# What an antibody needs to hold a Saganbacteria nucleotidyltransferase

The target is a nucleotidyltransferase from Saganbacteria, and the binder is an antibody Fv with a heavy and a light chain, each numbered sequentially from its first residue.

Target sequence: MNDKFENLVSQYKKALLRLQDVMTKKKDEYIRDSAIQRFEFTYELAWKGMKAYLKEKGVIEINFPKDVIRTAFKAGLISDDPLWLDMVDTRNQTSHLYKESMAEDVYSKIKKYLPLFEKLNETLL

Starting design: VH: EVQLVESGGGLVQPGGSLRLSCAASGFSISDYAIHWVRQAPGKGLEWVAGISLSRGRTYYADSVKGRFTISADTSKNTAYLQMNSLRAEDTAVYYCARAPPEFPYYFDYWGQGTLVTVSS VL: DIQMTQSPSSLSASVGDRVTITCRASQDIIVNLAWYQQKPGKAPKLLISWGNELESGVPSRFSGSGSGTDFTLTISSLQPEDFATYYCQQMDDYPLTFGQGTKVEIK

Structure prediction before any mutation:
Amino acid sequence: MNDKFENLVSQYKKALLRLQDVMTKKKDEYIRDSAIQRFEFTYELAWKGMKAYLKEKGVIEINFPKDVIRTAFKAGLISDDPLWLDMVDTRNQTSHLYKESMAEDVYSKIKKYLPLFEKLNETLL
Amino acid sequence: EVQLVESGGGLVQPGGSLRLSCAASGFSISDYAIHWVRQAPGKGLEWVAGISLSRGRTYYADSVKGRFTISADTSKNTAYLQMNSLRAEDTAVYYCARAPPEFPYYFDYWGQGTLVTVSS
Amino acid sequence: DIQMTQSPSSLSASVGDRVTITCRASQDIIVNLAWYQQKPGKAPKLLISWGNELESGVPSRFSGSGSGTDFTLTISSLQPEDFATYYCQQMDDYPLTFGQGTKVEIK
């Protein structure tokens, strides 16, 4: 693993810790919106970390999150958990929160993704 | 081709009002966030306000909160900045800028700017 | 608010020189940083996002590095068209904030 990959993994861990922290706070609309933003950053670094790992294994030209996730699954980096692909759909929802009920729906799902992020962090170490 | 065209700048007295427009083409403001960033003469860049219709959110810098209102009209594919209670320190070139829908926190395309001068 | 401090505020360099501009955040922003180029009389142009990701169409002589609080923009071999002011911008939290800029002049 090169220094660029190791730095990416370190920054992913920082993003995950910030997401875990905001999820311990008493919810209001500001905490909710902050949690959604931290989920977006954690998700982005997660799949970029997976992509960098796969590149080290000779897998190139995978540019879309679902393809990276499916390939990471086939490579044994992540488990066969349907929540990984569910998370991709939820991440896409974060760009379309024009109703408050949509923001509430995304927030309600973030907690179930934490174990996936935590397991990935352990594996990438 | 992505384009952003600002208009509505001019000379205004302190305490006055002005409305800036940002006409977008090559993309929909329903999908991409629009921000206003200003630059005082000879100075650096300062973020002012942002609107994401897809996320249902507006954001303001503290220096303009309560005085400026950002809005959008999807039928005209245009964002607006209503500036009230203008002060001399609001004198700047005002740029509108587009941000990606997946991360509306940095600016991938910019307009050419419109000058606002607040002077007696 | 997250304060962004650039250095130097200006520099002069010759064509072909390696140029380094630094940007420091007042708190840990991970890799949540963008770099912009602004030529005189023109709007800013995005060069780099996520600390080190080069935008499409930006020459490969531009590179970004760093994480946490300390970030660097490098121009590996300065060209005449690189005469501009460069800004960093944190994309971590509202309000979005810029560094004060670094003016690069060609000797």
């Amino acid at each position: 693993m090169n220094d660029k990959f190791e730095n990416l993994v370190s920054q992913y861990k920082k993003a995950l810790l910030r997401l875990q922290d905001v999820m311990t706070k008493k919810k209001d609309e500001y905490i909710r919106d902050s949690a959604i933003q931290r989920f977006e950053f954690t998700y982005e670094l997660a799949w970029k970390g997976m992509k960098a790992y796969l590149k080290e294994k000779g897998v190139i030209e995978i540019n879309f999150p679902k393809d990276v996730i499916r390939t990471a699954f086939k490579a044994g980096l992540i488990s066969d958990d349907p929540l990984w692909l569910d998370m991709v759909d939820t991440r896409n929802q974060t760009s379309h929160l024009y109703k408050e009920s949509m923001a509430e729906d995304v927030y309600s799902k973030i907690k179930k993704y934490l174990p996936l992020f935590e397991k990935l962090n352990e594996t990438l170490l | 081709e992505v384009q952003l065209v600002e208009s509505g700048g001019g000379l205004v007295q302190p305490g006055g009002s002005l409305r800036l427009s940002c006409a977008a083409s090559g993309f929909s403001i329903s999908d991409y966030a629009i921000h206003w960033v200003r630059q005082a003469p000879g100075k650096g860049l300062e973020w002012v306000a942002g609107i994401s219709l897809s996320r249902g959110r507006t954001y303001y810098a503290d220096s303009v909160k309560g005085r400026f209102t950002i809005s959008a009209d999807t039928s005209k594919n245009t964002a607006y900045l209503q500036m009230n209670s203008l002060r001399a320190e609001d004198t700047a070139v005002y740029y509108c800028a587009r941000a990606p829908p997946e991360f509306p926190y940095y600016f991938d395309y910019w307009g050419q700017g419109t000058l606002v001068t607040v002077s007696s | 608010d997250i304060q962004m401090t650039q250095s130097p505020s200006s520099l002069s360099a010759s064509v072909g020189d390696r140029v380094t501009i630094t940007c420091r955040a007042s708190q840990d922003i991970i890799v949540n940083l963008a770099w912009y180029q602004q030529k005189p009389g023109k709007a800013p142009k995005l060069l780099i996002s996520w600390g080190n990701e080069l935008e499409s169409g930006v020459p490969s002589r531009f590179s970004g590095s760093g994480s946490g609080t300390d970030f660097t923009l490098t121009i590996s071999s300065l060209q005449p068209e690189d005469f501009a002011t460069y800004y960093c911008q944190q994309m971590d939290d509202y309000p979005l904030t810029f560094g004060q800029g670094t003016k690069v002049e060609i000797k």

Both the structures and the effects described here are computed: a structure prediction model scores each interface, and nothing has been measured in the lab.

## Heavy Phe103 to Gly

The first mutation is in CDR-H3, the heavy chain's third binding loop. Phe103 lays its aromatic ring against a helical patch of the target made of Glu40, Phe41, Glu44 and Arg91. Glycine has no side chain at all.

Predicted affinity decreases sharply, and the starting design stays the reference. The model no longer settles on a dependable placement for Gly103, so there are no new contacts to read. The likely reason is the lost ring: glycine has nothing with which to cover Phe41 and its neighbours.

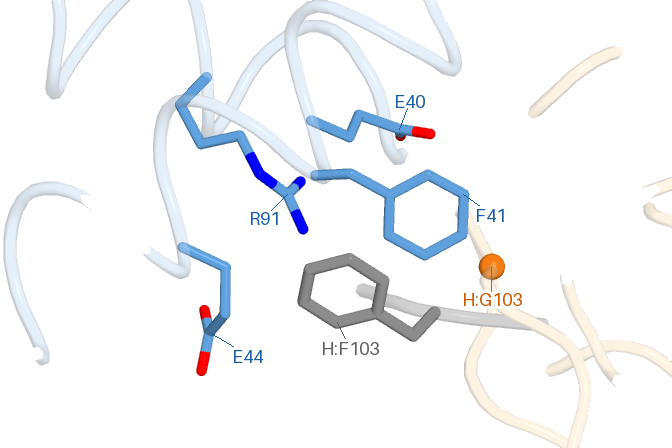
Heavy Phe103 to Gly, laid onto the earlier design's pose, with the old side chain in gray, the new residue in orange and target residues Glu40, Phe41, Glu44 and Arg91 in blue. These views use one predicted model apiece and draw its polar contacts as dashes; only those that persist from model to model count as bonds in the text.

## Heavy Arg57 to Ser

Arg57 sits in CDR-H2. In the reference it forms salt bridges with the target's Asp33 and Glu100, although the target's Arg32, which carries the same positive charge, is also close. Serine is small, polar and uncharged.

This variant, too, shows a large drop in predicted affinity, and the reference is unchanged. Ser57 has no reliable modelled position. Serine cannot form a salt bridge, so the loss of charge pairing with Asp33 and Glu100 probably outweighs any relief from being rid of the neighbouring Arg32.

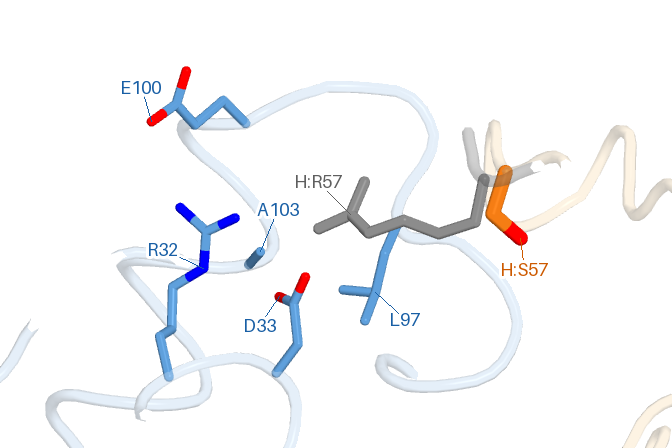
Heavy Arg57 to Ser, near target residues Arg32, Asp33 and Glu100.

## Heavy Tyr105 to Phe

Tyr105, in CDR-H3, rests on the target's Gln37 and Phe41 and hydrogen-bonds to Glu40. Phenylalanine keeps the aromatic ring but lacks the hydroxyl group.

For so small a change the effect is severe: predicted affinity falls steeply, and the reference stands. The model gives no trustworthy placement for Phe105. Since the ring is retained, the missing hydroxyl, and with it the hydrogen bond to Glu40, is the natural suspect.

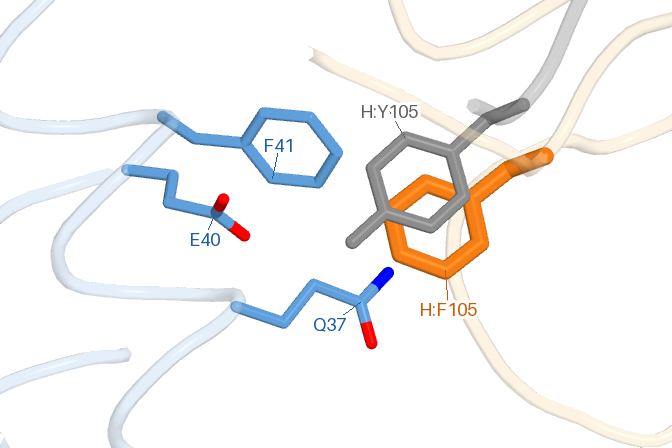
Heavy Tyr105 to Phe, beside target residues Gln37, Glu40 and Phe41.

## Heavy Glu102 to Gln

Glu102 is the CDR-H3 neighbour of Phe103. Its backbone hydrogen-bonds to the target's Arg91. Glutamine is nearly the same size as glutamate but carries no charge.

Predicted affinity increases, and the Gln102 variant becomes the new reference. The backbone hydrogen bond to Arg91 remains, while elsewhere heavy Arg57 loses its salt bridge with Glu100 and keeps the one with Asp33. Nothing in these contacts explains the gain; they show only that a negative charge at position 102 is not required.

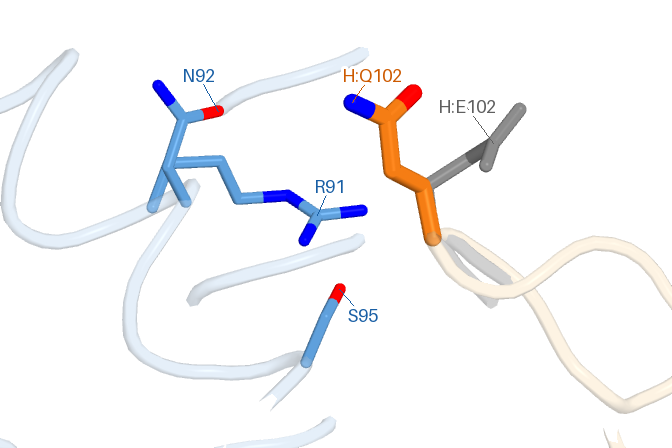
Heavy Glu102 to Gln, near target residues Arg91, Asn92 and Ser95.

## Heavy Arg57 to His with light Glu53 to Phe

Two mutations arrive together. Heavy Arg57 now bridges to the target's Asp33, still with Arg32 nearby. Light Glu53, in CDR-L2, forms a salt bridge with the target's Lys48. Histidine is usually mostly neutral at physiological pH, and phenylalanine is uncharged and greasy.

The pair brings a large decrease in predicted affinity, so the Gln102 design remains the reference. Neither new residue is placed with any certainty. Both mutations weaken or remove a charge that faces an opposite charge on the target, which may be the cause, but this variant cannot divide the blame between them.

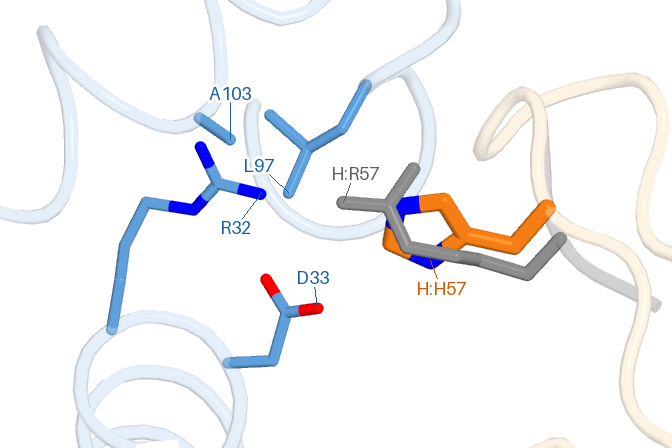
Heavy Arg57 to His, one of the two mutations in this variant, near target residues Arg32 and Asp33.

## Heavy Ser54 to Tyr

Ser54 lies in CDR-H2, against the target's loop. Its side chain hydrogen-bonds to the backbone of Ser95, and its own backbone pairs with the backbones of Leu97 and Tyr98. Tyrosine also has a hydroxyl group, but on a much larger side chain.

Predicted affinity drops markedly, and the reference holds its place. Tyr54 has no dependable pose. Size is the probable problem: a bulky ring may not fit where a small serine sits close to the target's backbone.

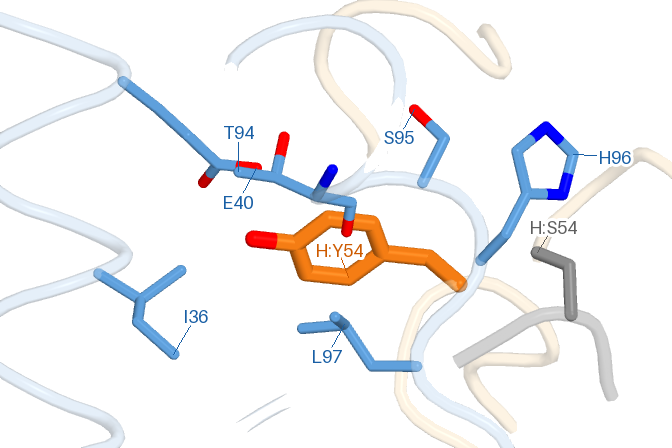
Heavy Ser54 to Tyr, laid onto the earlier design's pose, near target residues Ser95, His96 and Leu97.

## Heavy Gln102 to Arg

This mutation returns to position 102 in CDR-H3, where the backbone of Gln102 hydrogen-bonds to the target's Arg91. Arginine brings a longer side chain and a positive charge.

Predicted affinity is essentially unchanged, and Gln102 stays in the reference. Arg102 keeps the backbone hydrogen bond, adds another to Asn92 and lies along Arg91, while heavy Arg57 regains its salt bridge with Glu100. A plausible reading is that these additions are offset by placing one positive charge beside another, Arg102 against Arg91.

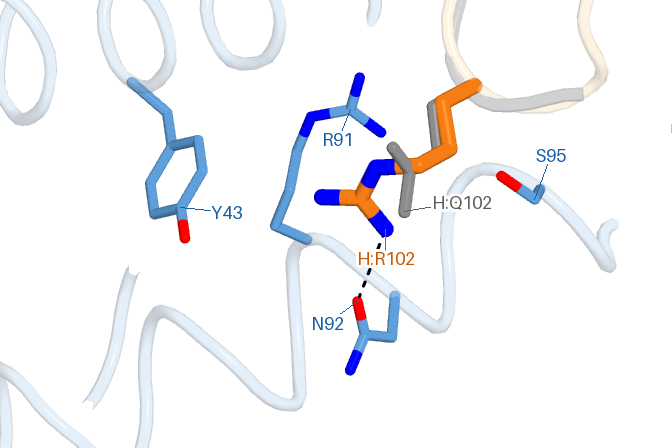
Heavy Gln102 to Arg, near target residues Arg91 and Asn92.

## Heavy Arg55 to Tyr with heavy Tyr105 to Asn

Arg55, in CDR-H2, forms a salt bridge with the target's Glu40 and sits against Ser95, with the like-charged Arg91 close by. Tyr105 covers Gln37 and Phe41 and hydrogen-bonds to the same Glu40. The mutations replace a charged residue with an aromatic one, and an aromatic residue with a small polar one.

The double variant suffers a large loss of predicted affinity, and the reference does not move. Neither Tyr55 nor Asn105 is positioned reliably. Both original residues engage Glu40, so disturbing that shared anchor is a reasonable explanation, though the separate contributions remain unknown.

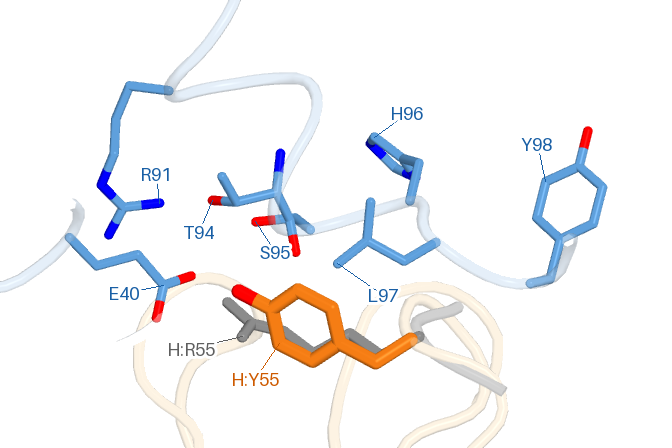
Heavy Arg55 to Tyr, one of the two mutations in this variant, laid onto the earlier design's pose near target residues Glu40, Arg91 and Ser95.

## Heavy Phe107 to Ser with light Val31 to Thr

Heavy Phe107 is in CDR-H3 but makes no lasting contact with the target. Light Val31, in CDR-L1, rests against the target's Gln11. Serine and threonine are both more polar than the residues they replace, and threonine is close to valine in size.

Predicted affinity increases, and the double variant becomes the reference. Ser107 still makes no steady contact, Thr31 keeps its place against Gln11, and heavy Arg57 again bridges to Glu100. That salt bridge also returned with Arg102, without any gain, so the contacts do not fully account for the improvement. Nor can it be assigned to one mutation.

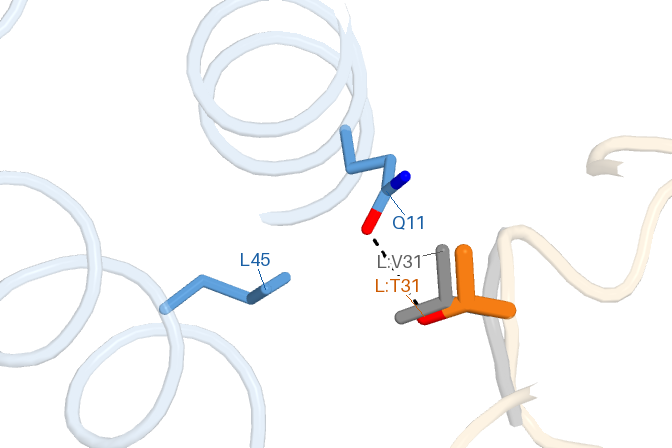
Light Val31 to Thr, one of the two mutations in this variant, near target residues Gln11 and Leu45.

## Heavy Tyr105 to Phe, on the newer reference

The same mutation is now tried in a changed setting. Tyr105 has the same contacts as before: Gln37 and Phe41 beneath its ring, and a hydrogen bond to Glu40.

Once more predicted affinity decreases sharply, and Tyr105 stays in the reference. Phe105 again lacks a dependable placement. The repeat strengthens the inference that the ring alone is not enough, and that the hydroxyl group matters here.

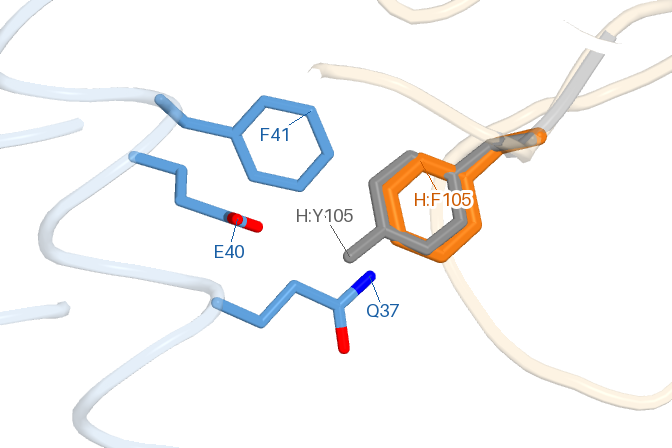
Heavy Tyr105 to Phe, laid onto the earlier design's pose, near target residues Gln37, Glu40 and Phe41.

## Heavy Arg57 to Tyr with heavy Phe103 to Tyr

Arg57 is bridging to both Asp33 and Glu100 on the target, with Arg32 nearby. Phe103 covers Glu40, Phe41, Glu44 and Arg91. Tyrosine removes the charge at position 57; at position 103 it keeps the aromatic ring and adds a hydroxyl group.

The result is another steep fall in predicted affinity, and the reference is kept. The model is unsure where either tyrosine belongs. Losing the charge at position 57 is enough to suspect, given the earlier serine variant, but whether Tyr103 does harm of its own cannot be told from this pair.

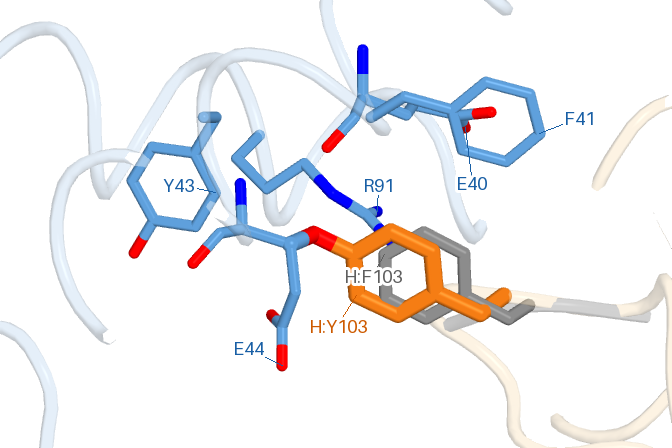
Heavy Phe103 to Tyr, one of the two mutations in this variant, near target residues Glu40, Phe41, Glu44 and Arg91.

## Light Asn32 to Tyr

Asn32 is in CDR-L1, where it touches the target's Phe41. Tyrosine offers a larger, aromatic side chain.

Predicted affinity increases, and the Tyr32 variant becomes the reference. Tyr32 reaches both Phe41 and Leu45. Around it, light Trp50 also meets Leu45 and the backbone of light Asp28 hydrogen-bonds to Arg18, while heavy Arg55 gives up a hydrogen bond to the backbone of Thr94. The likely benefit is a broad aromatic surface against two hydrophobic target residues.

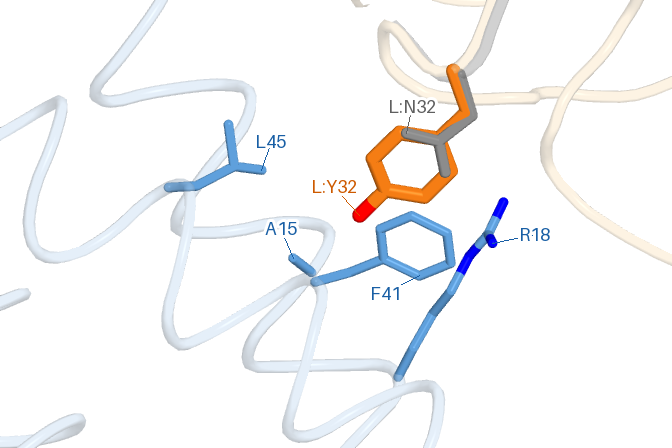
Light Asn32 to Tyr, near target residues Phe41 and Leu45.

## Light Tyr32 to His

The same position is changed again. Tyr32 lies against the target's Phe41 and Leu45. Histidine is also aromatic, but smaller and more polar.

Predicted affinity decreases, though not as drastically as in many earlier variants, and Tyr32 is retained. His32 still touches Phe41 but no longer Leu45. Light Trp50 also loses Leu45, and the Asp28 backbone hydrogen bond to Arg18 disappears. A smaller, more polar ring probably suits this hydrophobic patch less well.

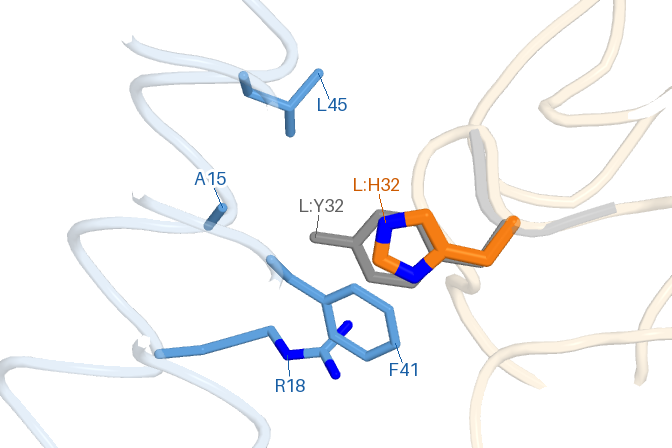
Light Tyr32 to His, near target residues Phe41 and Leu45.

## Heavy Leu53 to Asp with heavy Ser54 to Asn

These neighbours are in CDR-H2. Leu53 makes only marginal contact with the target's Tyr98. Ser54 hydrogen-bonds to the backbone of Ser95 and pairs, backbone to backbone, with Leu97 and Tyr98. Aspartate introduces a negative charge, and asparagine is a somewhat larger polar residue than serine.

Predicted affinity decreases sharply, and the reference remains as it was. Asp53 grazes Ser95 and His96, while Asn54 leans on Tyr98 without Ser54's hydrogen bonds. Heavy Arg55 also loses its contact with Ser95, although light Trp50 gains one with Lys48. The missing hydrogen bonds are a likely cause, but the two mutations are not separated.

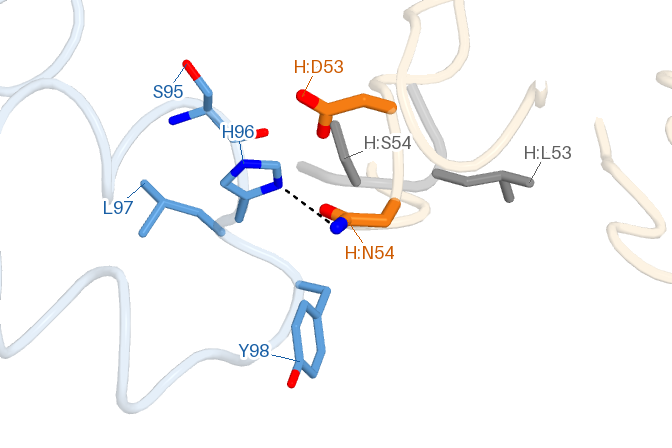
Heavy Leu53 to Asp and heavy Ser54 to Asn, near target residues Ser95, His96, Leu97 and Tyr98.

## The final design

The best design is therefore the Tyr32 variant. It differs from the start by heavy Glu102 to Gln, heavy Phe107 to Ser, light Val31 to Thr and light Asn32 to Tyr. Its predicted affinity is far higher than the starting design's, and the model is confident in the interface.

Final design: VH: EVQLVESGGGLVQPGGSLRLSCAASGFSISDYAIHWVRQAPGKGLEWVAGISLSRGRTYYADSVKGRFTISADTSKNTAYLQMNSLRAEDTAVYYCARAPPQFPYYSDYWGQGTLVTVSS VL: DIQMTQSPSSLSASVGDRVTITCRASQDIITYLAWYQQKPGKAPKLLISWGNELESGVPSRFSGSGSGTDFTLTISSLQPEDFATYYCQQMDDYPLTFGQGTKVEIK

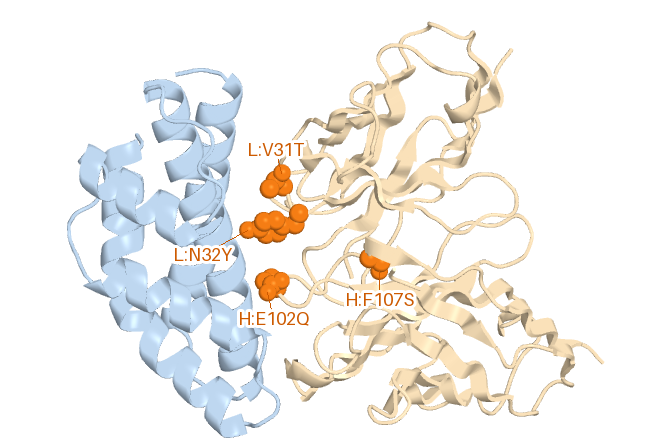
The whole final complex, with the target in pale blue, the binder in pale orange and the side chains that differ from the start as orange spheres.

## What this target wants from a binder

The predictions favor a heavy chain that keeps its anchors. Position 57 needs a positive charge to pair with Asp33 and Glu100: serine fails alone, and histidine and tyrosine fail in pairs. Position 105 wants tyrosine, with both its ring and its hydroxyl group. Position 103 needs a side chain that covers Phe41 and its surroundings; phenylalanine serves, glycine does not, and tyrosine remains unresolved. Position 54 favors a small serine that can hydrogen-bond to the target's loop. Arginine at position 55 looks valuable for its bridge to Glu40, though it was only replaced alongside Tyr105.

Position 102 is more forgiving: glutamine is predicted to do better than glutamate, and arginine about as well as glutamine. On the light chain, position 32 favors a large aromatic residue against Phe41 and Leu45, with tyrosine ahead of both asparagine and histidine. Keeping Glu53 opposite Lys48 is sensible, but untested on its own.

What to avoid, on these predictions, is removing charges that pair with the target, stripping the hydroxyl group from Tyr105, or crowding the place where Ser54 meets the loop.